The target was a phosphoglycolate phosphatase from Eubacteriales. Its binding site was a largely helical surface, where tyrosines and a few aliphatic side chains lay among many charged ones.

Target sequence: MYQYILFDVDGTLSDSREGITKSVQYALSKLGVEETDPKRLELYVGPPLIDSFTEIAGLSLEEARQGVIYYREYFSKYGIHQNRMFDGVPRMLEQLKAAGKVLATATCKAEPYLMETLKMFGLTEYFDYICGGSLDESCRTKDQVIAKVLRQMSLSEEEKKKVLMVGDRKHDVEGAAVHGIPCLGLSMGFAPEGELQNAGAIAVVDTLEEVVRFILGQEGCAAEKS

Starting sequence of the 93-residue minibinder: GRRERRERREREIERELEEVIEQAREEQERGDVRGALEFLAEILEEMTPEEREYALIVFIRNAGELLNFDTHELLFRVANLFAAGIPFESVFQ

Co-folded model of the target and the binder:
Amino acid sequence: MYQYILFDVDGTLSDSREGITKSVQYALSKLGVEETDPKRLELYVGPPLIDSFTEIAGLSLEEARQGVIYYREYFSKYGIHQNRMFDGVPRMLEQLKAAGKVLATATCKAEPYLMETLKMFGLTEYFDYICGGSLDESCRTKDQVIAKVLRQMSLSEEEKKKVLMVGDRKHDVEGAAVHGIPCLGLSMGFAPEGELQNAGAIAVVDTLEEVVRFILGQEGCAAEKS
Amino acid sequence: GRRERRERREREIERELEEVIEQAREEQERGDVRGALEFLAEILEEMTPEEREYALIVFIRNAGELLNFDTHELLFRVANLFAAGIPFESVFQ
């Protein structure tokens, strides 16, 4: 059924909790905001940084832009090395490629960091399309990144019906929905309880193995009874 | 062909960035990395936008373990601003 699989990165392929939350905490501190609650810091994992700085920390747009600069200074030196690939990611990607699926990234992470992350994890060659956010923030939201992926794929309207987003946050679900694309939620990431279901994920699975089963339709894909 | 030329150019960028980082590593011990900053700016000005993004990737890959945070912050800011299309001359004033 699904032929074109779009993956978020942070919280889906990468356990990025430590790297992102420490970089956010640094950026907030430089802006005079002390945030010490790990649960609030984890909310920053996945969404666009600009939006998170304004919505979670209450910063003005100008302050949020400065926060992104501070975040990147810390992340490029420390945070990027504090991320780890989730166990089972290469096996999942191998199974999907062996089944003939077209794989893409669709992440708010800026593309230079995305490229280095994929290289560090040895995942670059699995992806037919590698798309992330732009450094100048002109492409920053999940729906904008997904639009970029769809343009690069040059899909027909019929082919677009075979696209599935896989992500761990509501922004993955909502961003996909802008394009009429269903999202499979992955609960092992960083979403608060119930967030993926409330956002309208077509299903929520707990493991990468279940992601493969859902996409390939094996074991009855825990059939969405409808 | 074009792929081979691009790969050759990328290796050249890697070498230039490694030289900048090594110079910065030496200069940071004296507390003055102005030479490395000027060197970085000179090579980035000659690059296309795509090459500047590649240079940023190379910097991210190699600089973090070699440079103290203050030095890293200065060079990173230059590399990031060039890659984002911000005019160079305003970075050093």

The binder's third helix lay against the target's Pro112, Tyr113, Met115, Glu116 and Leu135. Its fourth helix faced the target's Tyr26 and the stretch from Arg72 to Tyr78, while the connecting loop made backbone hydrogen bonds to target Lys77. All structures and effects on binding were computed, and none was measured.

The first variant had threonine in place of Phe76, a fourth-helix residue whose ring rested on the target's Arg72, Glu73, Ser76 and Tyr113. The mutation was expected to help, and it was carried forward. Threonine touched only target Glu73, but the binder's Glu73 and Asn80 gained hydrogen bonds to target Tyr26 and Tyr113, respectively. Removing the ring may have let these neighbours settle closer.

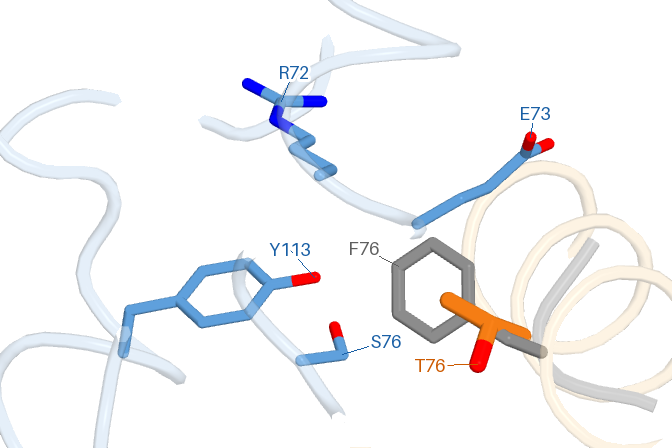
Threonine (orange) in place of Phe76 (gray), with target Arg72, Glu73, Ser76 and Tyr113 in blue. Throughout, dashed lines are the polar contacts of just the one model drawn; a bond that most other predictions lack is treated as absent in the text.

On the third helix, leucine was put in place of Ile57, which touched target Pro112 and Met115. This was predicted to be tolerated without benefit, so isoleucine stayed. Leucine also reached target Glu116, but the binder's Asn80 lost its hydrogen bond, and such gains and losses perhaps cancelled.

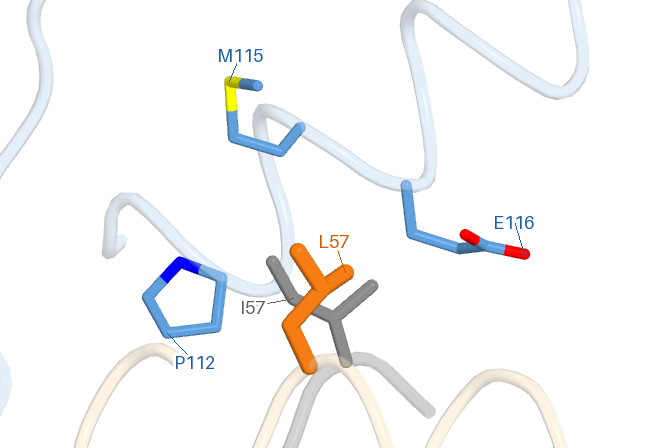
Leucine in place of Ile57, beside target Pro112, Met115 and Glu116.

Next came tyrosine in place of Phe69, whose ring projected from the fourth helix among target Tyr26, Tyr74, Lys77 and Tyr78. The change was predicted to be severely damaging, and no reliable bound arrangement emerged. The added hydroxyl may have found neither room nor a hydrogen-bond partner in this aromatic cluster.

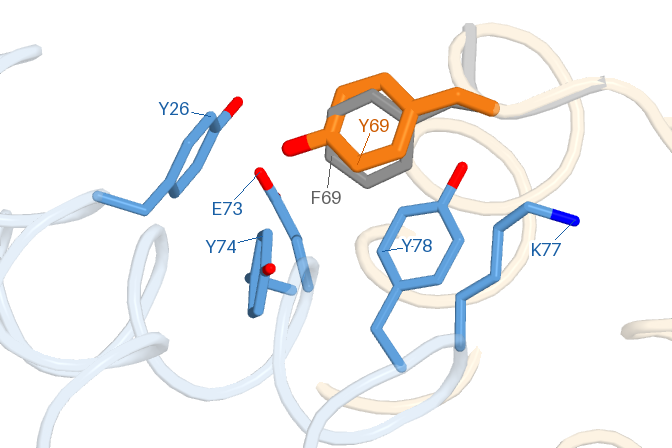
Tyrosine in place of Phe69, overlaid on the earlier pose with target Tyr26, Tyr74, Lys77 and Tyr78.

One turn along, aspartate was tried in place of His72, which leaned on target Ser76 and Lys77. It was expected to hurt greatly, and the binder could not be placed with confidence. Despite the nearby lysine, a short carboxylate, costly to strip of water, was probably a poor substitute for the ring's packing surface.

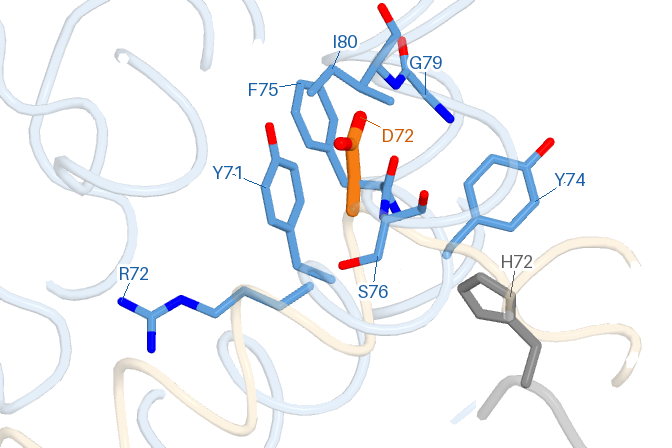
Aspartate in place of His72, overlaid on the earlier pose near target Phe75, Ser76 and Ile80.

Another variant carried methionine in place of Ile57, the residue against target Pro112 and Met115. It was predicted to be damaging. Methionine kept both partners, and the small shifts elsewhere offered no clear explanation, although a flexible chain generally costs more to hold still.

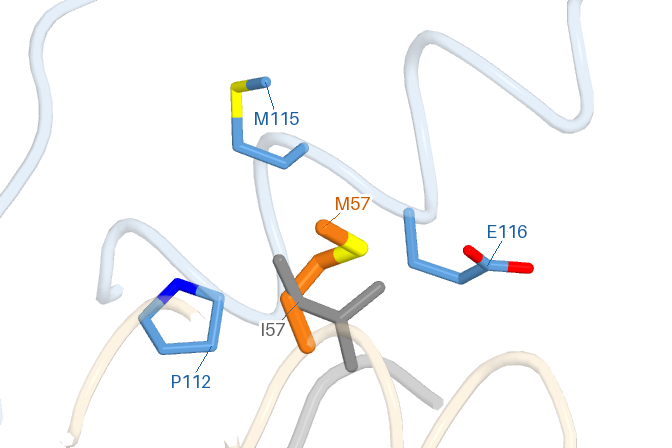
Methionine in place of Ile57, with target Pro112, Met115 and Glu116.

Proline was then put in place of Arg77, which lay against target Glu73 and formed a salt bridge with it. This was expected to hurt badly, and the modelled complex became uncertain. Proline lacks both the positive charge and a backbone amide hydrogen, so it may have disturbed the fourth helix as well as removing the ion pair.

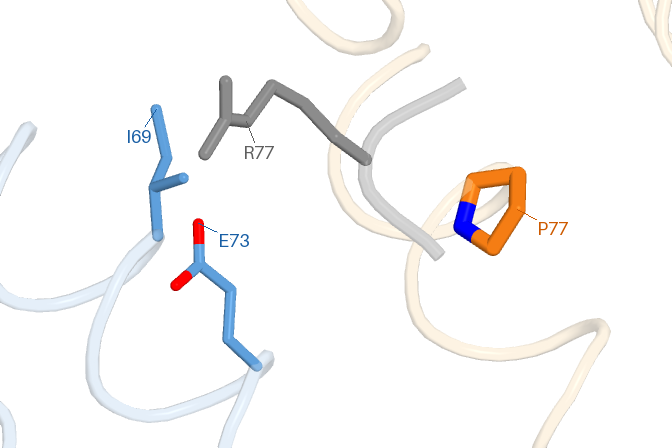
Proline in place of Arg77, near target Ile69 and Glu73.

The third helix received tyrosine in place of Ile60, which contacted target Tyr113 and Glu116. The mutation was predicted to be highly damaging and left no trustworthy binding geometry. A long, rigid ring was plausibly too large for the space that isoleucine occupied.

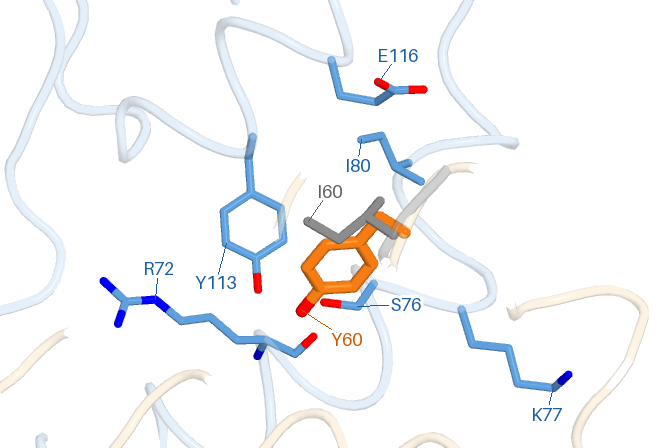
Tyrosine in place of Ile60, overlaid on the earlier pose with target Ser76, Ile80, Tyr113 and Glu116.

Lysine was tried in place of the binder's Glu73, which hydrogen-bonded to target Tyr26 but also pressed against the like-charged Glu73 of the target. The charge reversal was expected to hurt severely, and the binder's position was left in doubt. Any attraction to the target's glutamate may have been outweighed by the difficulty of fitting a long, positive side chain near target Lys30.

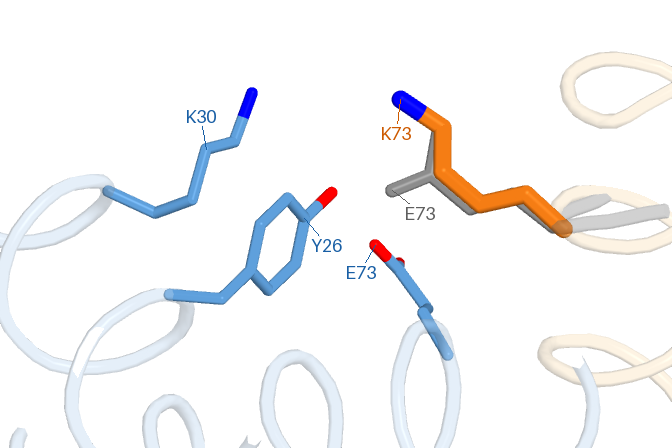
Lysine in place of binder Glu73, with target Tyr26, Lys30 and Glu73.

A related variant had methionine in place of binder Glu73, presenting a neutral chain to the same partners, target Tyr26 and Glu73. It too was predicted to be very damaging, with no dependable pose. Removing the repulsion was apparently not enough when a long side chain remained without the glutamate's polar interactions.

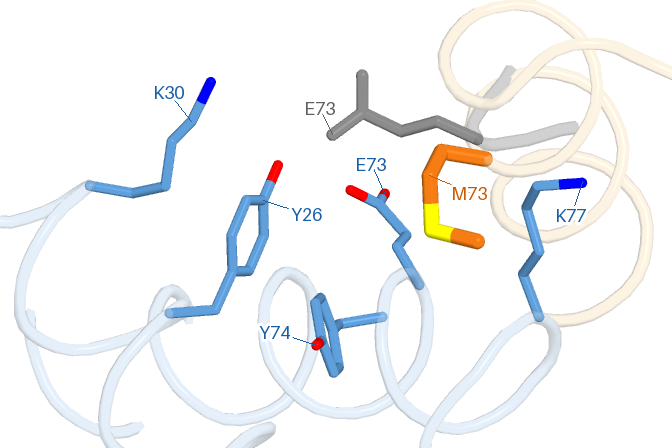
Methionine in place of binder Glu73, overlaid on the earlier pose with target Tyr26, Lys30 and Glu73.

Farther along the fourth helix, phenylalanine went in place of Ala84, which touched the target's loop residues Leu135 and Asp136. This was predicted to be strongly advantageous, and it joined Thr76 in the best design so far. The ring lay against target Arg65, Ile69, Asp136 and Glu137, while binder Asn80 moved its hydrogen bond from target Tyr113 to Arg72. The gain probably came from filling a space between helix and loop that a methyl group could not span.

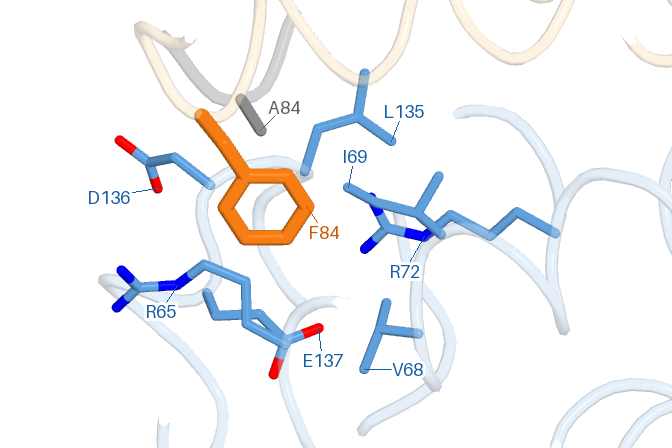
Phenylalanine in place of Ala84, with the earlier binder overlaid on the new pose near target Arg65, Ile69, Asp136 and Glu137.

Phenylalanine was also tried in place of Leu56, a third-helix contact for target Pro112, Tyr113 and Leu135. It was predicted to be tolerated, with no real change, and was not kept. The ring met the same partners, suggesting that leucine already covered this nonpolar patch adequately.

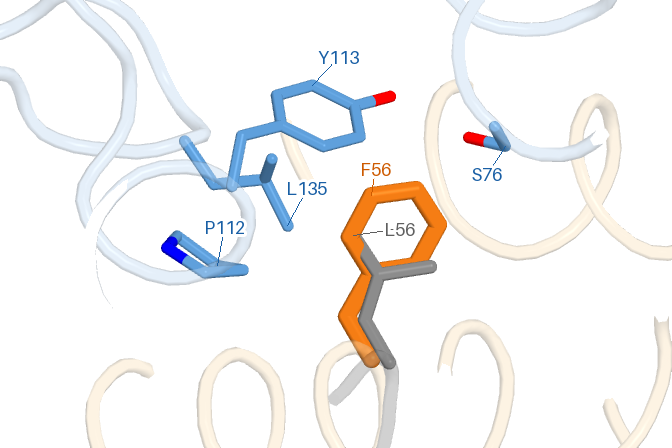
Phenylalanine in place of Leu56, with target Pro112, Tyr113 and Leu135.

The next variant had isoleucine in place of Phe69, the ring amid target Tyr26, Tyr74, Lys77 and Tyr78. It was expected to hurt a great deal, and no convincing complex was obtained. A shorter, branched side chain presumably could not reproduce the fit of a flat ring among the tyrosines.

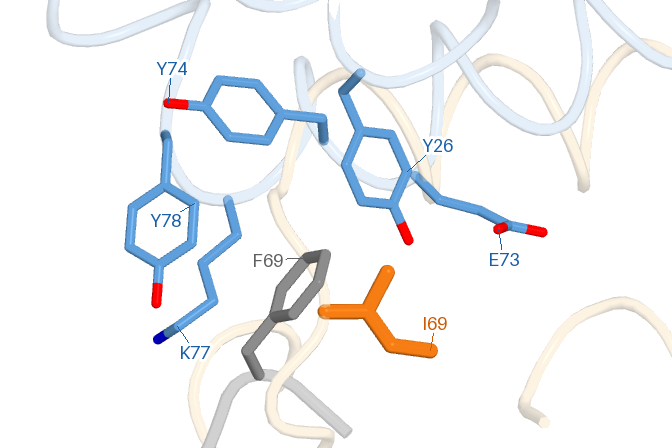
Isoleucine in place of Phe69, overlaid on the earlier pose with target Tyr26, Tyr74, Lys77 and Tyr78.

Tryptophan was put in place of Thr76, which touched only target Glu73. The mutation was predicted to be severely damaging. The indole reached target Arg72 and hydrogen-bonded to the backbone of target Ile69, but the binder shifted, and its Glu53 and Leu56 lost contact with target Pro112. As with the original phenylalanine, bulk here seemed to interfere with the seating of the wider interface.

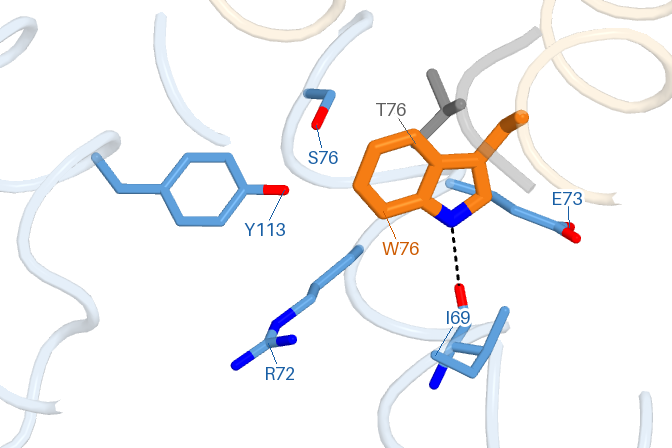
Tryptophan in place of Thr76, with target Ile69, Arg72 and Glu73.

Alanine was then tested in place of binder Glu73, which by now formed a salt bridge with target Lys30, besides bonding to Tyr26 and abutting the target's Glu73. The change was expected to help and became part of the best design so far. Alanine gave up both polar bonds but still touched the target's glutamate, without repelling it. Small size probably set it apart from lysine and methionine, although those were tried before the binder acquired Phe84.

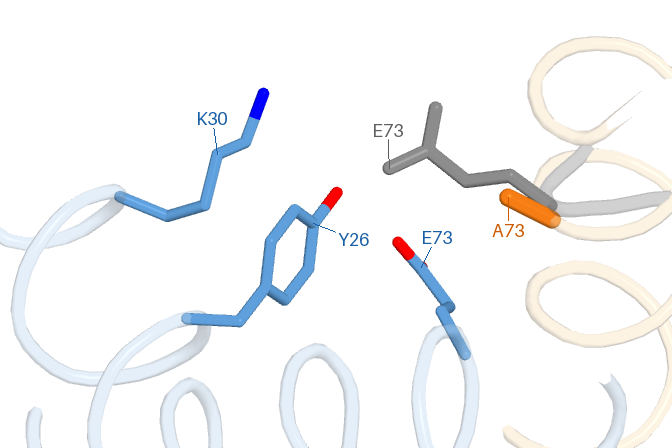
Alanine in place of binder Glu73, with target Tyr26, Lys30 and Glu73.

In the binder's loop, tyrosine went in place of Leu67, whose backbone hydrogen-bonded to target Lys77. This was predicted to be highly damaging. Tyrosine only grazed the lysine, and the third helix lost some packing against target Pro112, Tyr113 and Glu116. Leucine's side chain may have held the loop in a shape that presented its backbone to the target.

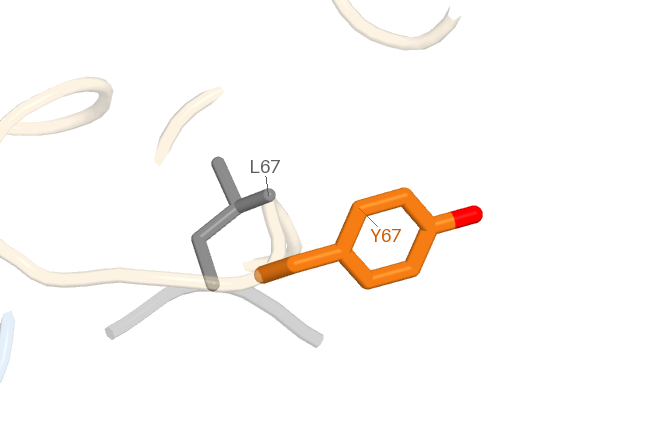
Tyrosine in place of Leu67, with no target residue close enough to be drawn.

Threonine followed in place of His72, the neighbour of target Ser76 and Lys77. It was expected to hurt. Threonine kept the lysine contact but lost the serine, and new contacts elsewhere did not compensate. Like aspartate, it was probably too short to stand in for the imidazole ring.

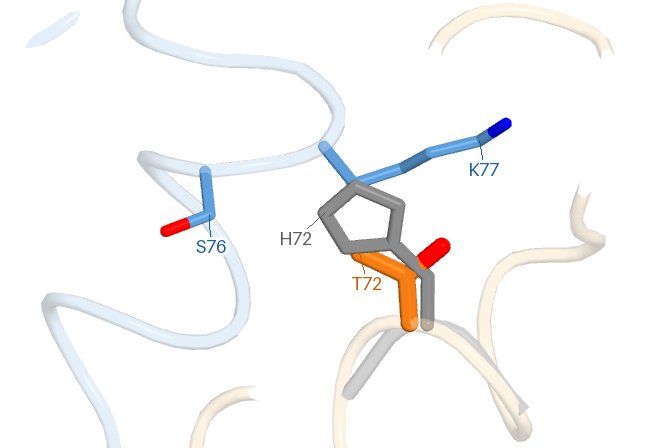
Threonine in place of His72, beside target Ser76 and Lys77.

On the first helix, methionine was put in place of Leu17, which had no lasting contact with the target. The exchange was predicted to be tolerated but brought no advantage, and leucine remained. Methionine likewise made no persistent contact, consistent with a conservative change outside the interface.

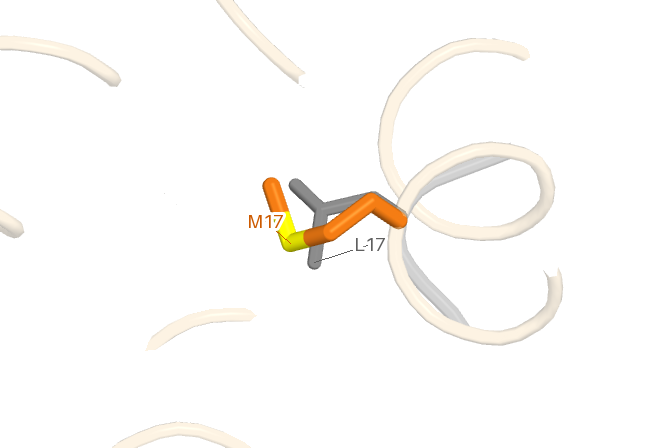
Methionine in place of Leu17, with no target residue near enough to show.

Methionine was also placed in the fourth helix, in place of Phe69 and its contacts with target Tyr26, Tyr74, Lys77 and Tyr78. This was predicted to be damaging. It kept most of those partners but traded target Tyr74 for Glu73, and binder Phe84 lost touch with target Val68. Its flexible chain may have adapted better than tyrosine or isoleucine without matching the phenyl ring.

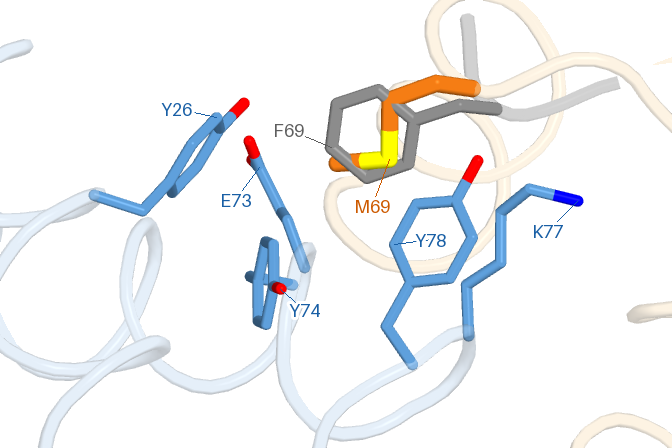
Methionine in place of Phe69, with target Tyr26, Glu73, Tyr74, Lys77 and Tyr78.

The best design overall thus had alanine in place of Glu73, threonine in place of Phe76 and phenylalanine in place of Ala84, all on the fourth helix. Together they were predicted to be strongly advantageous over the start, and the interface was modelled with confidence.

Final sequence: GRRERRERREREIERELEEVIEQAREEQERGDVRGALEFLAEILEEMTPEEREYALIVFIRNAGELLNFDTHALLTRVANLFAFGIPFESVFQ

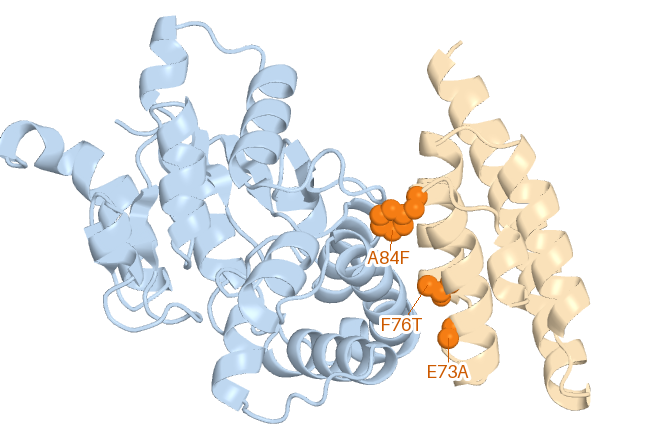
The final complex, with the target pale blue, the binder pale orange and the mutated side chains as orange spheres.

For this target, the predictions favoured a binder with phenylalanine at two well-separated points on the fourth helix: Phe69 among the target's tyrosines, and Phe84 against its Val68, Ile69, Asp136 and Glu137. Between them, small side chains were preferred at binder positions 73 and 76, facing target Glu73. Around these, the binder's His72 packed against target Ser76 and Lys77, its Arg77 paired with target Glu73, and its Asn80 hydrogen-bonded to target Arg72. Medium-sized aliphatic residues at binder positions 56, 57 and 60 sufficed for the patch around target Pro112, flanked by a salt bridge from binder Arg61 to target Glu116, while the backbone of binder Gly64 and Leu67 held target Lys77.

The predictions disfavoured long side chains at binder position 73, aromatic bulk at 76, tyrosine at 60 or 67, methionine at 57, short residues at 72, proline at 77 and every replacement tried for Phe69. Added bulk was expected to help only at position 84, where the target appeared to have room for it.